# Shaping a nanobody against ribosomal protein S24e

The target is archaeal 30S ribosomal protein S24e, or possibly one domain of it: MSLVDSKLVENKLVGRREVIAKISFTKPITRDEAKQLIAAHLNVDPARVVVRKIVYRTGSRLVDVYANVYNRVEDVKVFEPLYILVRNKLAERPKK

The starting binder is a 112-residue nanobody: EVQLVESGGGLVQAGGSLRLSCVASGIDVSYHNFAWYRQPPGNERDWVATIADTVPDYADSVKGRFTVSRDNAKNTLYLQMNSLEPEDTATYYCWDMSDDIWGQGTLVTVSS

Predicted complex (target, then binder):
Amino acid sequence: MSLVDSKLVENKLVGRREVIAKISFTKPITRDEAKQLIAAHLNVDPARVVVRKIVYRTGSRLVDVYANVYNRVEDVKVFEPLYILVRNKLAERPKK
Amino acid sequence: EVQLVESGGGLVQAGGSLRLSCVASGIDVSYHNFAWYRQPPGNERDWVATIADTVPDYADSVKGRFTVSRDNAKNTLYLQMNSLEPEDTATYYCWDMSDDIWGQGTLVTVSS
């Protein structure tokens, strides 16, 4: 898999970059694979990258990955909602 | 607690068909993306099919033979497997890609 395009918008109020990465694949990618690829592309610590959403495009073997790249790792748990933290394995799922 | 439970595996002759089910609990399947993977004996887990949004996608080796679907009322994912070949022998897993949760798997054995 490889990153074929990216767009970034800086959110200075929160201290993060909001990224849409277009990634080519041969099989479905994991959140961790997307995180690692975006972190490597931006030359940042993967701990600063939070994958919000992975959108599959029919018939193209491309995904759009929506991610937030925080200036400070500690801000991740401040600004990301619980369900995103759980999906990124940064928090535990609430017991039913 | 989120759980995925696969069923429908068994022994089938080549050319036959099976339908696998993946019953979810603790989530609403209509809001999640899912994939089927399989692990042949002595090999790594390999991608079979994805159902993301409204359109499924398939590995080349199963395209035209396998169909993935979901039944939101039953909170269940299905994998319809037709024209089975001995090479399809594997433990089949469903994967909640949204929550990164795997089922325990169901064994499919295709005899020649």

Numbering runs sequentially along each chain, without an antibody scheme. The target site comprises loop residues F25 through T30 and K89, strand residues Y56 and R61, and helical residues R31, T58 and R87.

All structures and binding effects here are computed, not measured. Each variant is compared with the parent, the best design so far.

## I101T

The starting binder has no reliable pose, so the contacts of its CDR3 residue I101 are unknown. Given I101T, it is predicted to bind the target worse. The variant cannot be placed reliably either, leaving the loss unexplained.

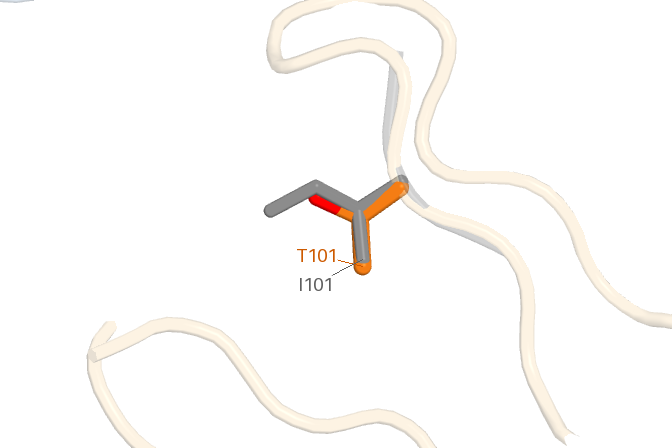
I101T, with the old binder overlaid on the new pose and no target residue near enough to draw; close-ups show old side chains gray, new ones orange and target residues blue. Throughout, dashed lines are the polar contacts of just the one model drawn; the discussion ignores those that don't recur across predictions.

## Y31I and D57K

These mutations change binder Y31 in CDR1 and D57 in CDR2, neither with known partners. The pair seems unfavorable to predicted binding. The pose remains uncertain, and the two effects cannot be separated.

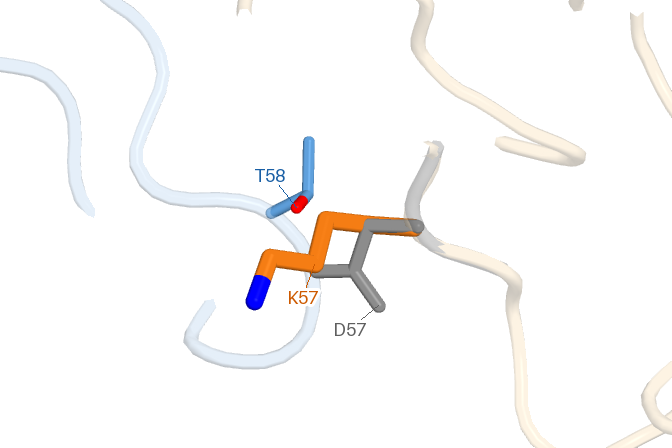
D57K near target T58, with the old binder overlaid on the new pose.

## T50F

Binder T50, a small polar CDR2 residue without assignable contacts, becomes phenylalanine. When T50F is applied, modelled contact with the target should strengthen.

A credible pose now emerges, with F50 against target F25, P28 and Y56. These rings offer a largely nonpolar surface, which phenylalanine probably covers better than threonine can. T50F is carried forward.

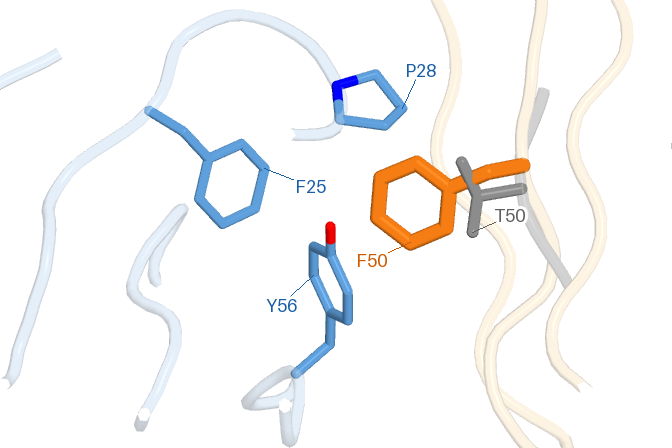
T50F with target F25, P28 and Y56.

## D28I and M97L

Binder D28 in CDR1 makes no lasting contact, while M97 in CDR3 rests on target P28 and Y56. With D28I and M97L, the binder is expected to bind worse. I28 also finds no steady partner, and L97 keeps P28 but loses Y56. This suggests that leucine is responsible, although the pair cannot establish it.

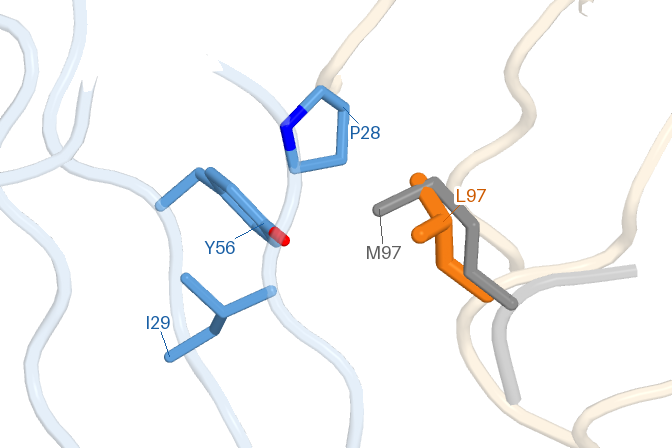
M97L with target P28, I29 and Y56.

## D99H

In CDR3, binder D99 forms a salt bridge with target R87. D99H seems highly unfavorable to computed binding. No dependable pose remains, plausibly because a mostly neutral histidine cannot replace the carboxylate opposite arginine.

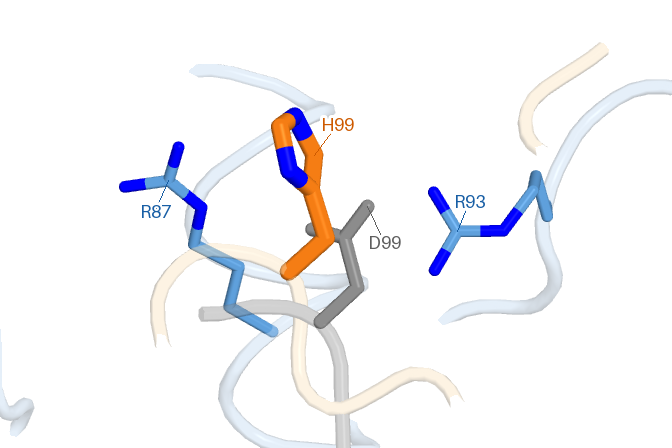
D99H with target R87 and R93.

## D57L and S98I

Binder D57 lies against target R61 and forms a salt bridge with it, while S98 in CDR3 makes a backbone hydrogen bond to target R87. When D57L and S98I are applied, binding is predicted to strengthen.

L57 touches target F25, T58 and R61. I98 leans on R87 and makes a backbone hydrogen bond to target R31. Elsewhere, binder F50 gains target T58, and binder Y58 loses its backbone hydrogen bond to R61. Added packing may explain the gain, but this variant alone credits neither mutation. Both enter the parent.

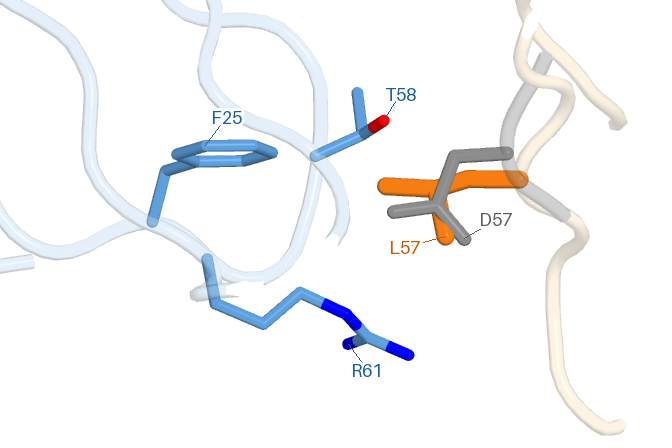
D57L with target F25, T58 and R61.

## H32D and F50V

Binder H32 in CDR1 only grazes target R87, whereas F50 covers target F25, P28, Y56 and T58. Given H32D and F50V, the binder is predicted to bind far worse.

The pose shifts. D32 forms salt bridges with target R87 and R93, but V50 retains only P28 and Y56. Binder L57 trades target T58 and R61 for Y56, while binder I98 gains packing against target R31 and binder D99 pairs with R93. The new salt bridges may be too little to offset the missing ring, though either mutation could contribute to the loss.

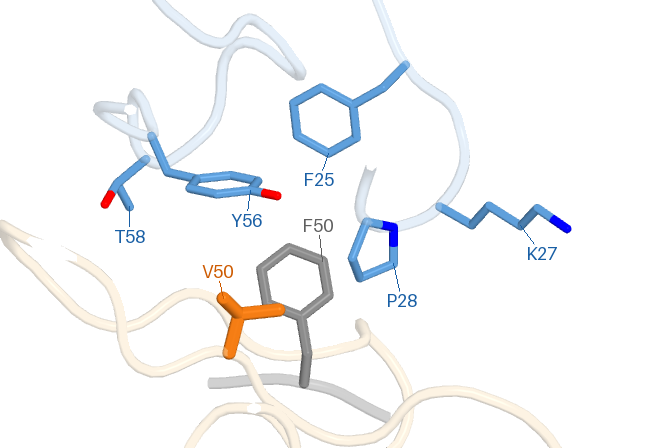
F50V with target F25, K27, P28, Y56 and T58.

## I98Y

Binder I98 sits against target R87 and has a backbone hydrogen bond to target R31. Placed in the parent, I98Y seems strongly unfavorable to predicted binding. The variant has no trustworthy pose, perhaps because tyrosine is too bulky for this spot.

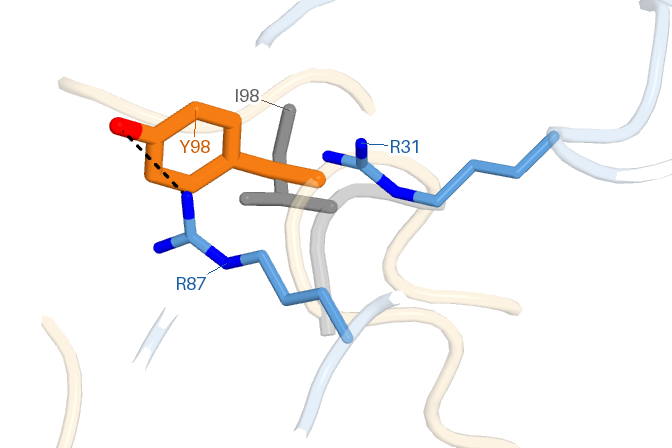
I98Y with target R31 and R87.

## M97L

Binder M97, which touches target P28 and Y56, now changes alone. When M97L is applied, modelled contact with the target should weaken sharply. Leucine again loses Y56, and binder F50 loses target F25. Methionine's longer, flexible chain probably spans a gap that branched leucine cannot, so similar hydrophobicity is not enough.

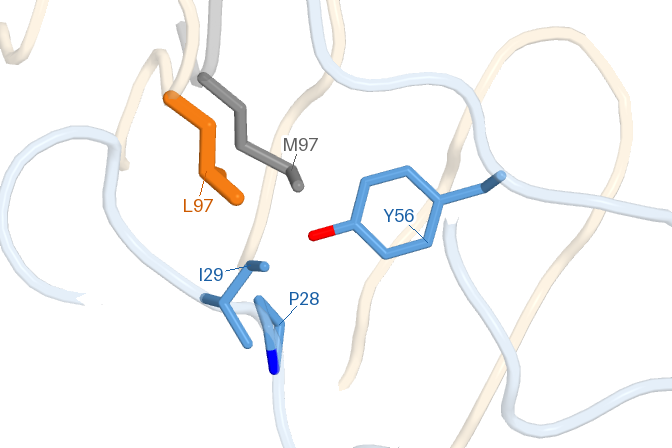
M97L as a single mutation, with target P28, I29 and Y56.

## N33R

Binder N33 in CDR1 brushes target I54 and Y56. With N33R, the binder is expected to bind worse. Arginine makes a hydrogen bond to the I54 backbone and lies against Y56, so the contacts do not explain the loss.

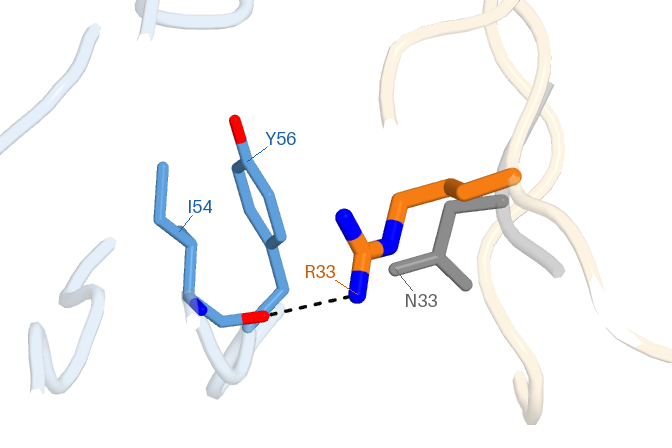
N33R with target I54 and Y56.

## L57D

This reversion replaces binder L57, which touches target F25, T58 and R61. L57D seems roughly inconsequential for predicted binding.

The salt bridge to R61 returns, as does the backbone hydrogen bond from binder Y58, and binder W47 also meets R61. Binder F50 loses target T58. Polar contacts and nonpolar packing apparently offer similar value here. The parent keeps L57.

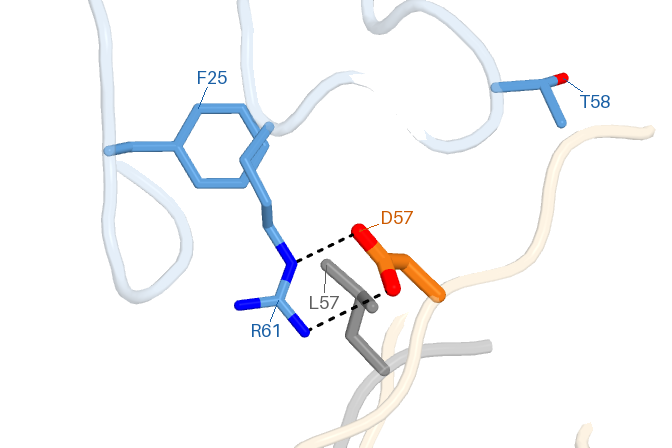
L57D with target F25, T58 and R61.

## D99W

Here tryptophan replaces binder D99, the charge partner of target R87. When D99W is applied, binding is expected to weaken greatly. As with histidine, the binder cannot be placed with confidence. Both replacements remove the charge and add bulk, so either factor may matter.

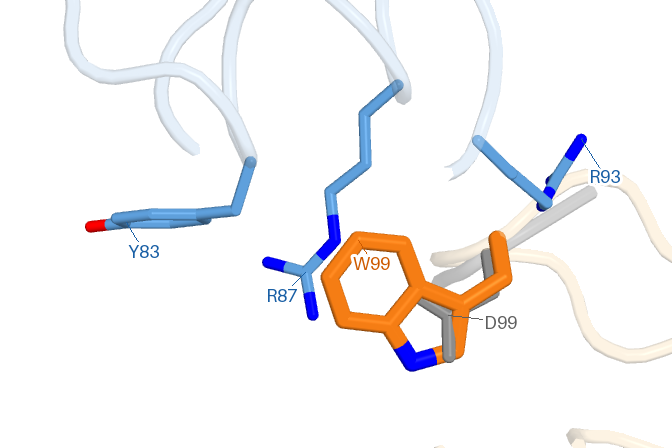
D99W overlaid on the parent's pose, with target Y83, R87 and R93.

## I98S

This reversion removes the binder isoleucine that rests on target R87. Given I98S, the binder is predicted to bind worse.

Serine makes backbone hydrogen bonds to target R31 and R87 but loses the packing. Together with the neutral L57D, this points to S98I as the source of the earlier paired gain. Isoleucine probably fits against the arginine side chain, where serine is too small and tyrosine too large.

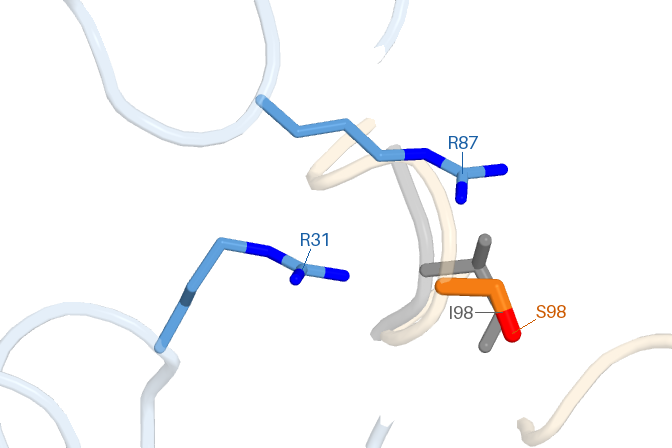
I98S with target R31 and R87.

## D100E

In CDR3, binder D100 forms a salt bridge with target K89. D100E, which keeps the charge and adds a methylene, seems favorable to predicted binding.

In place of that bridge, E100 lies against target T30 and R31 and makes a hydrogen bond to the R31 backbone. The extra length probably brings the carboxylate within reach of the main chain. D100E is carried forward.

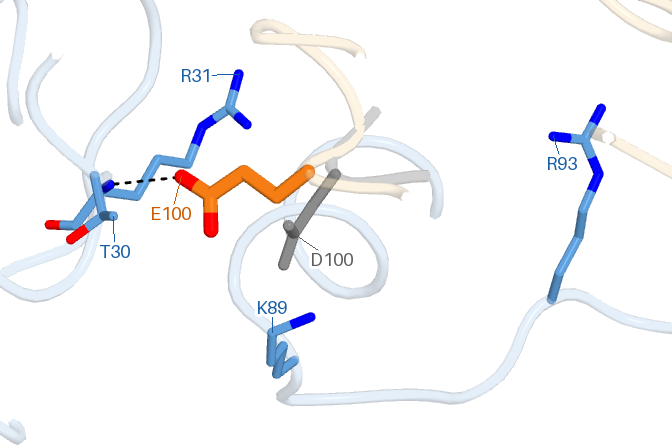
D100E with target T30, R31, K89 and R93.

## F50D and A52G

Binder F50 contacts target F25, P28, Y56 and T58, while its CDR2 neighbor A52 skims the last two. When F50D and A52G are applied, modelled contact should weaken severely. No reliable pose survives. Burying a charge on a nonpolar patch is a likely cause, but glycine may also loosen the loop.

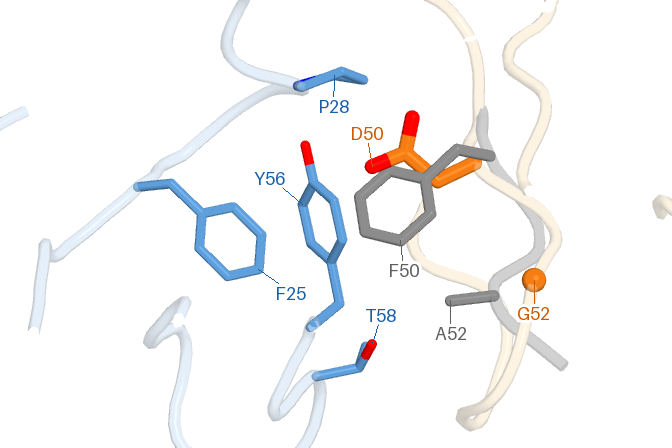
F50D and A52G overlaid on the parent's pose, with target F25, P28, Y56 and T58.

## E100K

This mutation reverses the charge of binder E100, which touches target T30 and R31 and bonds to the R31 backbone. With E100K, the binder is predicted to bind far worse. Its placement becomes uncertain. Lysine's side chain cannot accept a hydrogen bond, and nearby basic target residues probably repel it.

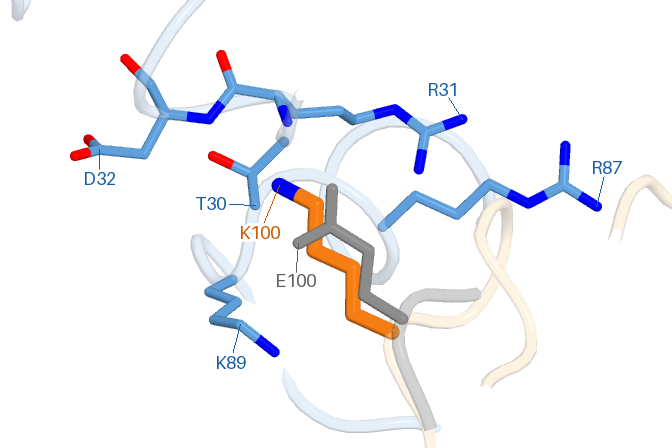
E100K overlaid on the parent's pose, with target T30, R31, D32, R87 and K89.

## The final design: T50F, D57L, S98I and D100E

The best design has a confidently modelled interface and is predicted to bind far better than the start: EVQLVESGGGLVQAGGSLRLSCVASGIDVSYHNFAWYRQPPGNERDWVAFIADTVPLYADSVKGRFTVSRDNAKNTLYLQMNSLEPEDTATYYCWDMIDEIWGQGTLVTVSS

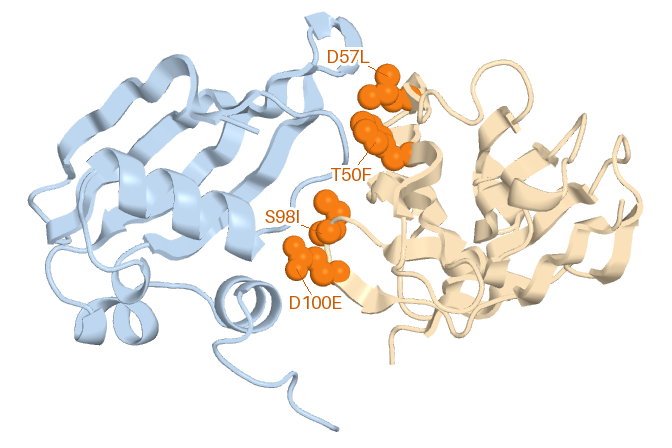
The final complex, with the target pale blue, the binder pale orange and side chains that differ from the start as orange spheres.

## What this target wants

The predictions favor nonpolar cover for target F25, P28 and Y56, supplied by phenylalanine at binder position 50 and methionine at 97. Around them, binder W47 meets target K27 and P28, V55 meets target T58, and W95 meets target T30, though no variant tests these three. Binder position 57 accepts leucine or aspartate about equally.

Along the target's basic stretch, the predictions favor a CDR3 with a medium-sized aliphatic residue at 98 and aspartate at 99, both facing target R87, and glutamate at 100 to reach the backbone of target R31.

They argue against leucine at 97, serine or tyrosine at 98, rings in place of the acid at 99, and positive side chains at 33 or 100. Small or charged residues at 50 also look unfavorable, although that evidence comes partly from paired mutations.